Engineering a nanobody against a Thermoproteus ACT domain-containing protein

The target is an ACT domain-containing protein from Thermoproteus, and the sequence used here may represent a single domain. The binding site spans several beta strands and neighboring loops, combining a hydrophobic patch with many acidic side chains.

Target sequence: MRGLFERAGEFLDPDPHAEGNLLVIFRDPPGCLARCLELLGIEGMETSDEGGTARYVVIYEEDAVRRFLSVVRPSIPDVEPLARKIASYI

Starting nanobody: EVQLVESGGGLVQPGRSLTLSCAASGSSVNLKNMGWYRQAPGKQRELVAAIINGILIYADSVKGRFTISRDNAKNSIYLQMNSLRPEDTALYYCARIGSSFYNPDYWGQGTQVTVSS

Computed backbone of the complex, before any changes:
Amino acid sequence: MRGLFERAGEFLDPDPHAEGNLLVIFRDPPGCLARCLELLGIEGMETSDEGGTARYVVIYEEDAVRRFLSVVRPSIPDVEPLARKIASYI
Amino acid sequence: EVQLVESGGGLVQPGRSLTLSCAASGSSVNLKNMGWYRQAPGKQRELVAAIINGILIYADSVKGRFTISRDNAKNSIYLQMNSLRPEDTALYYCARIGSSFYNPDYWGQGTQVTVSS
Repeated sequence: MRGLFERAGEFLDPDPHAEGNLLVIFRDPPGCLARCLELLGIEGMETSDEGGTARYVVIYEEDAVRRFLSVVRPSIPDVEPLARKIASYI
Repeated sequence: EVQLVESGGGLVQPGRSLTLSCAASGSSVNLKNMGWYRQAPGKQRELVAAIINGILIYADSVKGRFTISRDNAKNSIYLQMNSLRPEDTALYYCARIGSSFYNPDYWGQGTQVTVSS
């Protein structure tokens, strides 16, 4: 899971000036990822972009993002303001 | 300042389809982070579908049946609702998702969708 996040995952913060709204996204992940996340108690959604050019698994619920951070312990980017947003979830 | 006007609601039979529209107007309109929400009688308002930086997000209860889309030329977003069920009956709101994912900063007045025999 952690190695997959480093290759295909990223954090997305739609509004860096707000509290919350942190997403974890995986672009074109393995087909089993949503199921694997579910087994870890992490709700993930299979979806796409508007153009249908890529498939995604998105973790958008605040509790699910917090659990992802605590269970998976991904490498966290040292880039502001994203790092500060992520720290507020830990 | 953004103004959102929903349209397209109505009474439909179960299994039928309906398309909701949301027209945005005002200065500095930004449609990157938009969503559809609904509130059924006696229930809290819930997210139905959203476009967040081009990525489509759907509530589990509507995934596979509803499709959110955007037409930038018309400053509009849409909700195509297929295979409607009585439990989809609600007041549907368009919203701009701004400073909080669960608290959009601009709302429309809502359009009623009623699914009943």

Residues are numbered sequentially along each chain, without an antibody numbering scheme. All structures are computed models, and the effects on binding are predictions that no experiment has tested.

In the starting complex, the nanobody's CDR2 runs along the target, with Gly54 and Leu56 making backbone hydrogen bonds to target Glu50 and Ser48. Binder Ile55 rests on target Ile25 and Tyr56, and binder Ile57 on target Met45 and Tyr60. In CDR3, Phe101 lies against target Asn21 and Tyr60. This design is the first running best.

In round 1, p.Gly54Ile + p.Gly98Arg gives a higher predicted affinity. Ile54 in CDR2 keeps the backbone bond to target Glu50 and adds packing against target Asp49. In CDR3, Gly98 only grazed the target, whereas Arg98 forms a salt bridge with target Asp15 and a backbone hydrogen bond to target Asn21. Both side chains plausibly use surface that glycine left empty, although their contributions cannot be separated. Both mutations are carried forward.

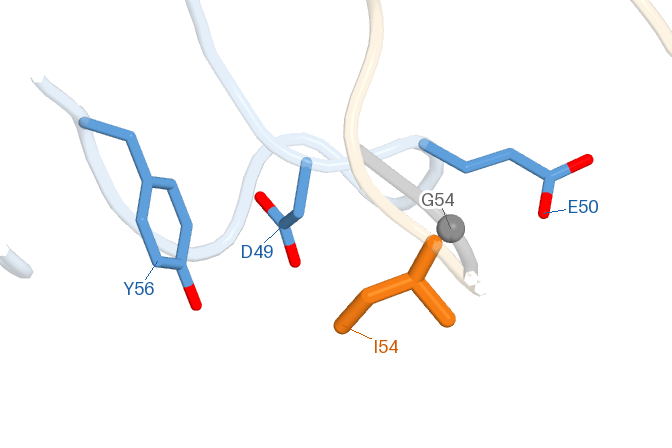
Binder p.Gly54Ile beside target Asp49, Glu50 and Tyr56, with the old residue in gray, the new side chain in orange and target residues in blue. Each close-up shows one of several predicted models, with close polar atoms joined by dashes; the discussion ignores those that don't recur across predictions.

Round 2 introduces p.Ile52Pro, which is predicted to be beneficial. Either residue at this CDR2 position contacts target Pro14 and Leu23. Around it, binder Asn33 moves its hydrogen bond from target Pro14 to Asn21, and binder Ile51 and Ile55 gain contacts with target Glu50 and Leu12, respectively. Proline restricts the backbone, so it may hold the loop in a shape that suits the site. Pro52 joins the running best.

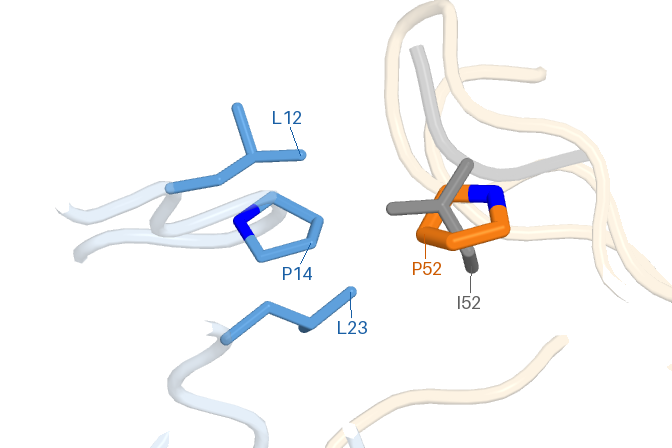
Binder p.Ile52Pro with target Leu12, Pro14 and Leu23.

In round 3, p.Arg98Leu + p.Phe101Val produces a large predicted loss. The variant cannot be placed reliably on the target, so its contacts are unknown. Leucine cannot preserve the salt bridge to target Asp15, and valine offers less surface than the ring that covered target Asn21 and Tyr60. Either could matter, and neither mutation is kept.

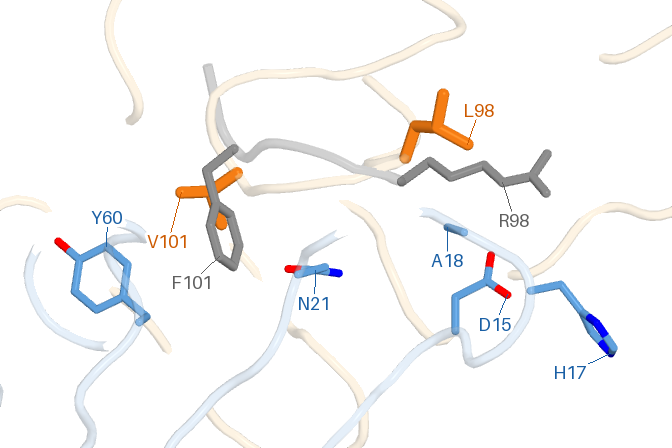
Binder p.Arg98Leu + p.Phe101Val with target Asp15, Ala18, Asn21 and Tyr60.

With p.Ile54Gly + p.Phe101Tyr in round 4, predicted affinity is lower. Gly54 retains the backbone bond to target Glu50 but gives up the contact with Asp49, and neighboring binder Ile55 loses target Leu12 and Val58. Tyr101 stays on target Tyr60 while exchanging Asn21 for Leu23. Looser CDR2 packing is a reasonable explanation, though the added hydroxyl may contribute. The running best is unchanged.

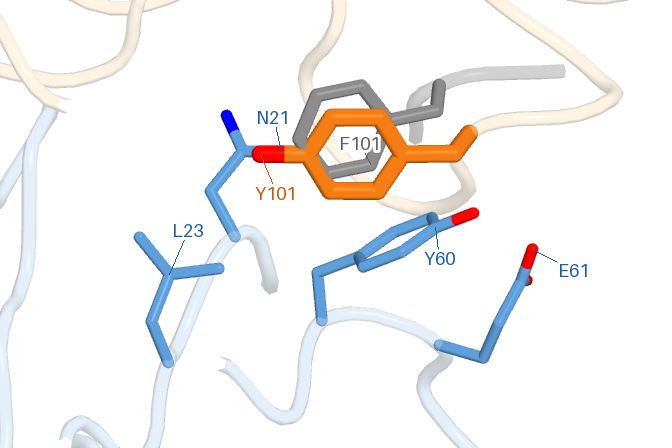
Binder p.Phe101Tyr among target Asn21, Leu23, Tyr60 and Glu61.

Round 5 tests p.Ile54Gly + p.Ser99Asp, a pair expected to hurt greatly. The same CDR2 contacts with target Asp49, Leu12 and Val58 disappear. In CDR3, Ser99 had a backbone hydrogen bond with target Asn21, but Asp99 in this model only skims that loop. Two parts of the interface thus loosen together, and the loss cannot be assigned to one mutation. The pair is discarded.

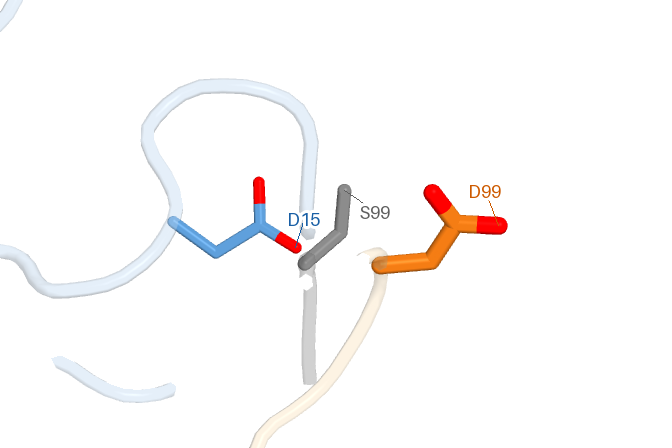
Binder p.Ser99Asp near target Asp15, with the old binder superimposed on the new pose.

The single mutation of round 6, p.Leu56Ala, is predicted to be strongly deleterious. Alanine preserves the backbone hydrogen bonds to target Thr47 and Ser48, but loses the packing that leucine made along target Ser48, Asp49 and Glu50. Backbone pairing therefore appears insufficient here. The larger side chain probably adds buried surface and shields those bonds from water, so Leu56 stays.

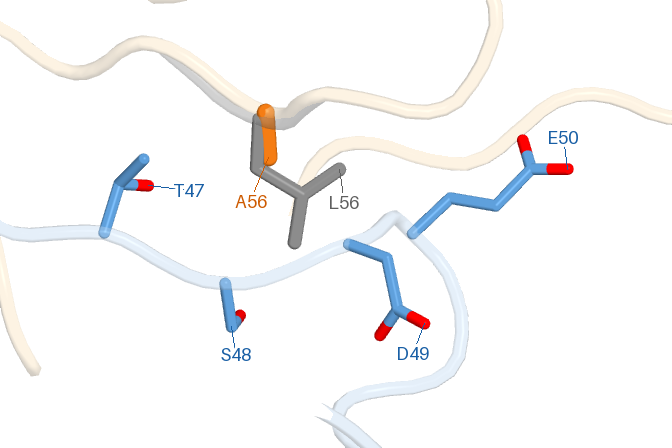
Binder p.Leu56Ala alongside target Thr47, Ser48, Asp49 and Glu50.

In round 7, p.Ile57Leu brings a predicted loss. Leucine still contacts target Met45 and Tyr60 and also reaches Val58, but binder Ile55 parts from target Leu12 and binder Phe101 no longer rests on target Asn21. The two isomers differ in where they branch, which suggests that shape matters on this hydrophobic patch. Ile57 is retained.

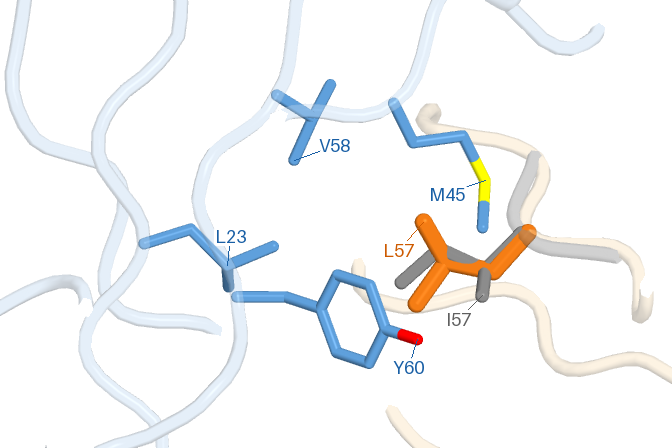
Binder p.Ile57Leu with target Leu23, Met45, Val58 and Tyr60.

Round 8 combines p.Ile57Phe + p.Tyr58Phe, and predicted affinity is much lower. No dependable model of the complex emerges. Previously, binder Ile57 sat against target Met45 and Tyr60, while binder Tyr58 hardly reached Met45. A ring at position 57 might crowd the patch, but there are no new contacts to confirm this. Both mutations are dropped.

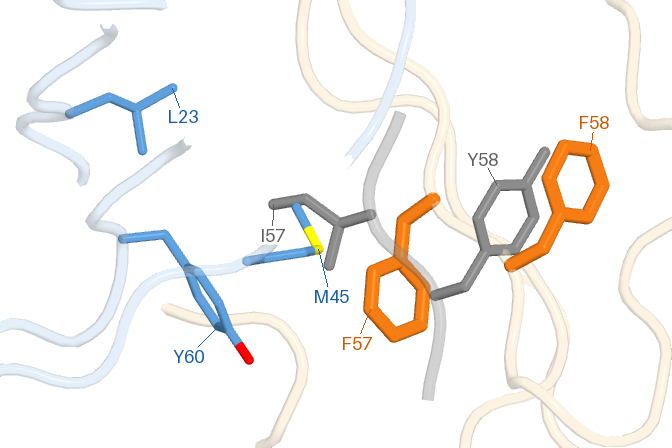
Binder p.Ile57Phe + p.Tyr58Phe with target Leu23, Met45 and Tyr60.

For round 9, p.Ile54Arg + p.Arg98Leu is expected to hurt. Arg54 reproduces the contacts of isoleucine with target Asp49 and Glu50, forming no salt bridge with either. Leu98 still touches target Ala18 but loses the salt bridge to Asp15, which binder Arg96 takes over. Binder Ile55 also loses target Leu12 and Ile25. The substitute ion pair apparently does not offset these changes, and the running best stands.

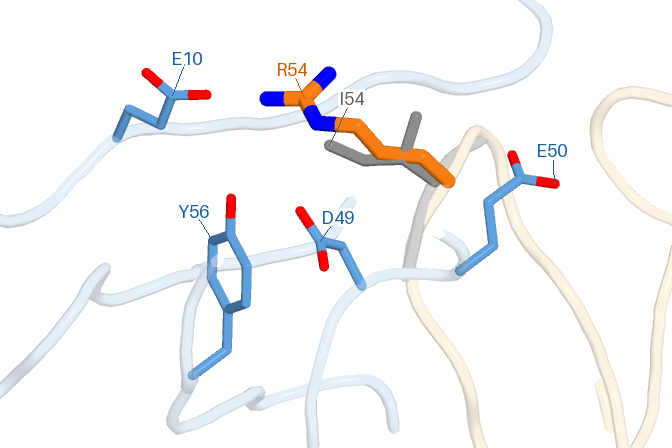
Binder p.Ile54Arg with target Glu10, Asp49, Glu50 and Tyr56.

In round 10, p.Lys32Arg + p.Ser99Asp yields a predicted gain. Position 32 in CDR1 makes only marginal contact with target Pro14, before and after. Asp99 keeps the backbone bond with target Asn21 and adds a hydrogen bond to the backbone of target Glu19, while binder Arg98 gains one to the backbone of target His17. These bonds may outweigh the nearby negative charge of Glu19, although an effect of Arg32 cannot be excluded. Asp99 sat differently alongside Gly54 in round 5, so its value seems to depend on context. Both mutations enter the running best.

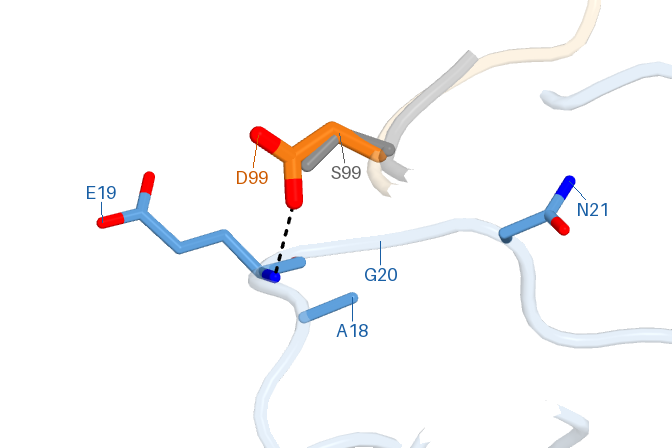
Binder p.Ser99Asp beside target Ala18, Glu19, Gly20 and Asn21.

Round 11 makes p.Asp99Leu + p.Phe101Tyr, with a large predicted loss. The binding orientation becomes uncertain, leaving only chemistry to reason from. Leucine cannot make the side-chain hydrogen bond to target Glu19, and tyrosine adds a polar group to a ring that lay against target Asn21, Leu23 and Tyr60. The variant is set aside.

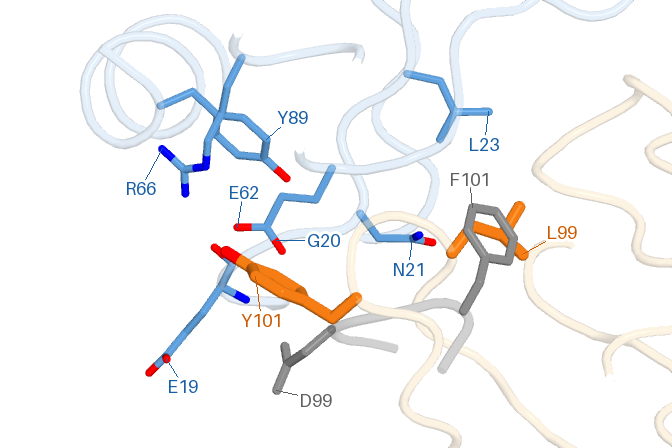
Binder p.Asp99Leu + p.Phe101Tyr, superimposed on the earlier design's pose, near target Glu19, Asn21, Leu23 and Glu62.

In round 12, the reversion p.Pro52Ile makes predicted affinity much lower. Position 52 again contacts target Pro14 and Leu23 with either side chain, but binder Asn33 loses target Pro14 and Asn21, and binder Ile51 loses target Glu50. Together with round 2, this isolates the preference for proline in two backgrounds and supports the inference that it positions its neighbors. Pro52 remains.

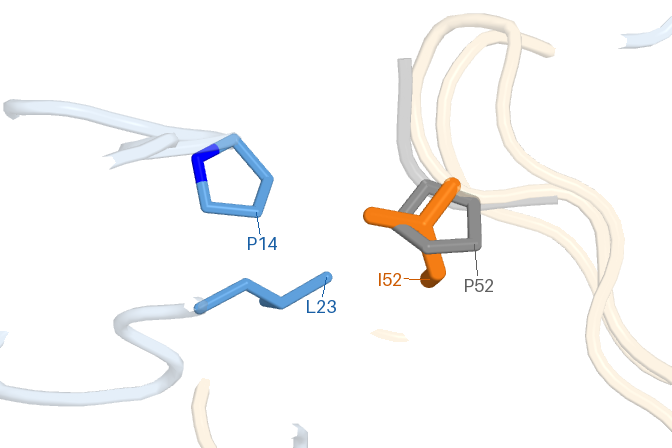
Binder p.Pro52Ile with target Pro14 and Leu23.

The pair in round 13, p.Asp99Lys + p.Phe101Ile, is predicted to be strongly deleterious. Lys99 touches target Glu19 without forming a salt bridge, and the hydrogen bonds of Asp99 vanish. Ile101 keeps target Tyr60 but shifts from Asn21 and Leu23 to Met45 and Glu61. Binder Arg98 also loses its salt bridge to target Asp15. The binder seems to settle differently, and placing opposite charges together does not ensure an ion pair. Neither mutation is adopted.

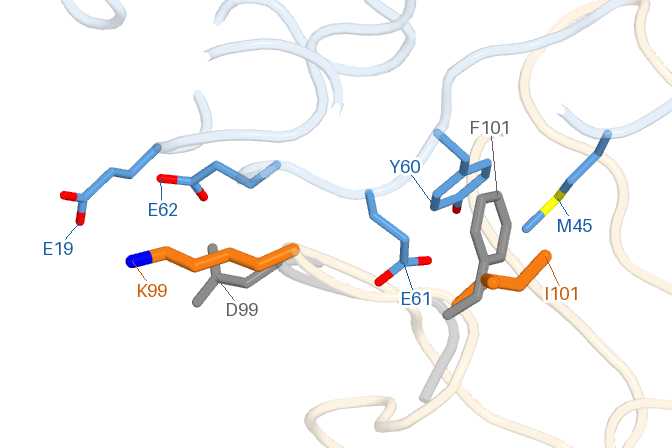
Binder p.Asp99Lys + p.Phe101Ile with target Glu19, Met45, Tyr60 and Glu61, the old binder superimposed on the new pose.

Round 14 examines p.Ser100His + p.Phe101Ser, which is expected to hurt substantially. Ser100 had little contact, whereas His100 reaches target Glu19, Gly20 and Glu62. Ser101, however, leaves target Asn21, Leu23 and Tyr60, and binder Asp99 loses its hydrogen bonds. New contact on polar loops probably cannot replace a ring on the hydrophobic patch. The running best is kept.

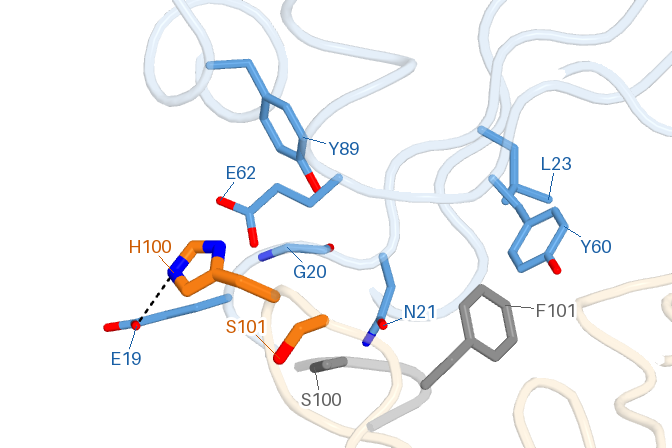
Binder p.Ser100His + p.Phe101Ser with target Glu19, Gly20, Asn21, Leu23, Tyr60 and Glu62.

In round 15, p.Leu56Val + p.Ser100Arg leads to a large predicted loss. The complex is too uncertain for its contacts to be read. Valine is shorter than leucine and may fail to cover target Asp49 and Glu50, as alanine did, but the bulky arginine in CDR3 could also be responsible. Neither is carried forward.

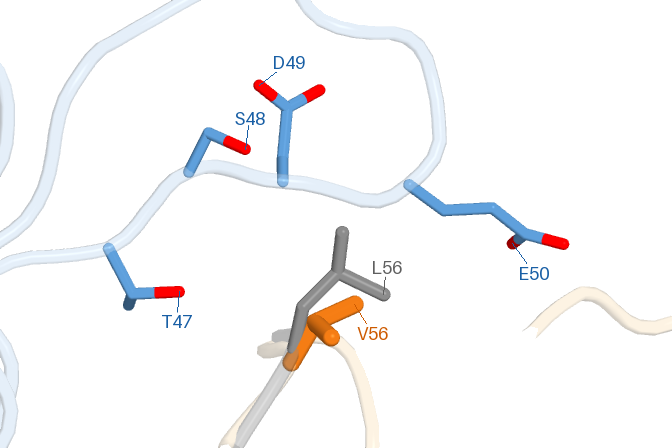
Binder p.Leu56Val, superimposed on the earlier design's pose, beside target Thr47, Ser48, Asp49 and Glu50.

With p.Arg98Glu in round 16, predicted affinity is far lower. Glu98 still contacts target Ala18, but the salt bridge to target Asp15 becomes a close approach of two negative charges, and the hydrogen bond to target His17 is gone. Binder Asp99 also loses its backbone bond with target Asn21. This single mutation is the clearest evidence that position 98 benefits from complementing Asp15, and Arg98 is retained.

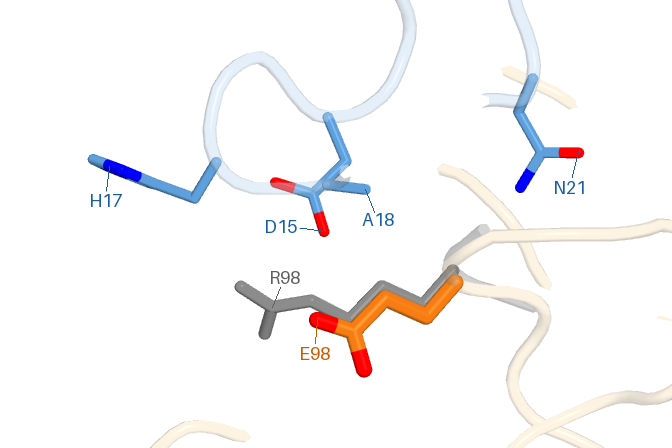
Binder p.Arg98Glu with target Asp15, His17, Ala18 and Asn21.

In round 17, p.Ile54Asn + p.Arg98Tyr is predicted to be highly deleterious. No reliable placement is obtained. Tyrosine lacks the charge that paired with target Asp15, and asparagine puts a polar amide where isoleucine lay against target Asp49, but these explanations remain conjecture. The running best does not change.

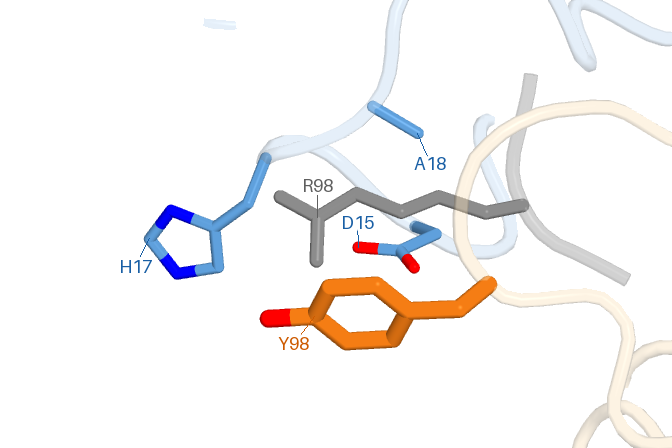
Binder p.Arg98Tyr with target Asp15, His17 and Ala18.

The best design overall is the one from round 10, carrying p.Lys32Arg + p.Ile52Pro + p.Gly54Ile + p.Gly98Arg + p.Ser99Asp. Its predicted affinity is much higher than that of the starting nanobody, and its interface is modeled with moderate confidence.

Final nanobody: EVQLVESGGGLVQPGRSLTLSCAASGSSVNLRNMGWYRQAPGKQRELVAAIPNIILIYADSVKGRFTISRDNAKNSIYLQMNSLRPEDTALYYCARIRDSFYNPDYWGQGTQVTVSS

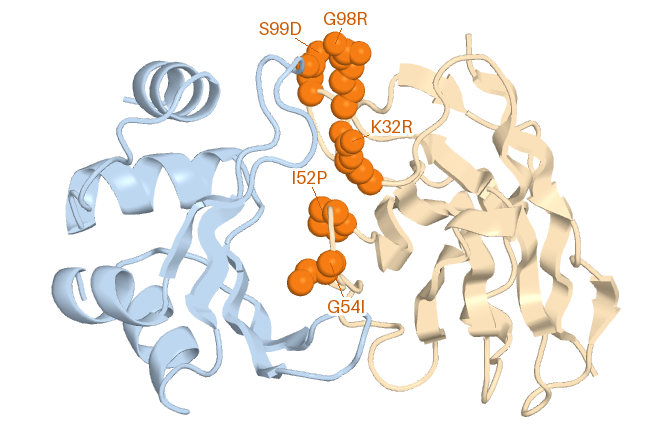
The final complex, with the target in pale blue, the binder in pale orange and side chains that differ from the start as orange spheres.

Against this target, the predictions favor a CDR2 that pairs its backbone with target Ser48 and Glu50 and surrounds those bonds with aliphatic side chains. Single mutations support proline at binder position 52, leucine at 56 and isoleucine at 57, the last resting on target Met45 and Tyr60. Isoleucine at 54 is supported only by paired mutations. Binder Ile55 covers target Leu12, Ile25, Tyr56 and Val58, and binder Lys63, Arg70 and Tyr102 make polar contacts with target Glu46, Glu50 and Glu61, respectively, though none of these binder positions is varied.

In CDR3, the predictions favor arginine at 98, opposite target Asp15. Less directly, they favor aspartate at 99, bonded to the target's loop backbone, and phenylalanine at 101, against target Asn21, Leu23 and Tyr60. They disfavor a negative charge at 98, a shortened side chain at 56, a reshaped one at 57 and a return to isoleucine at 52. Every tested pair that replaces Ile54 or Phe101 also gives a predicted loss. Although the site is acidic, positive charge appears useful mainly where it can form a specific salt bridge without disturbing the surrounding packing.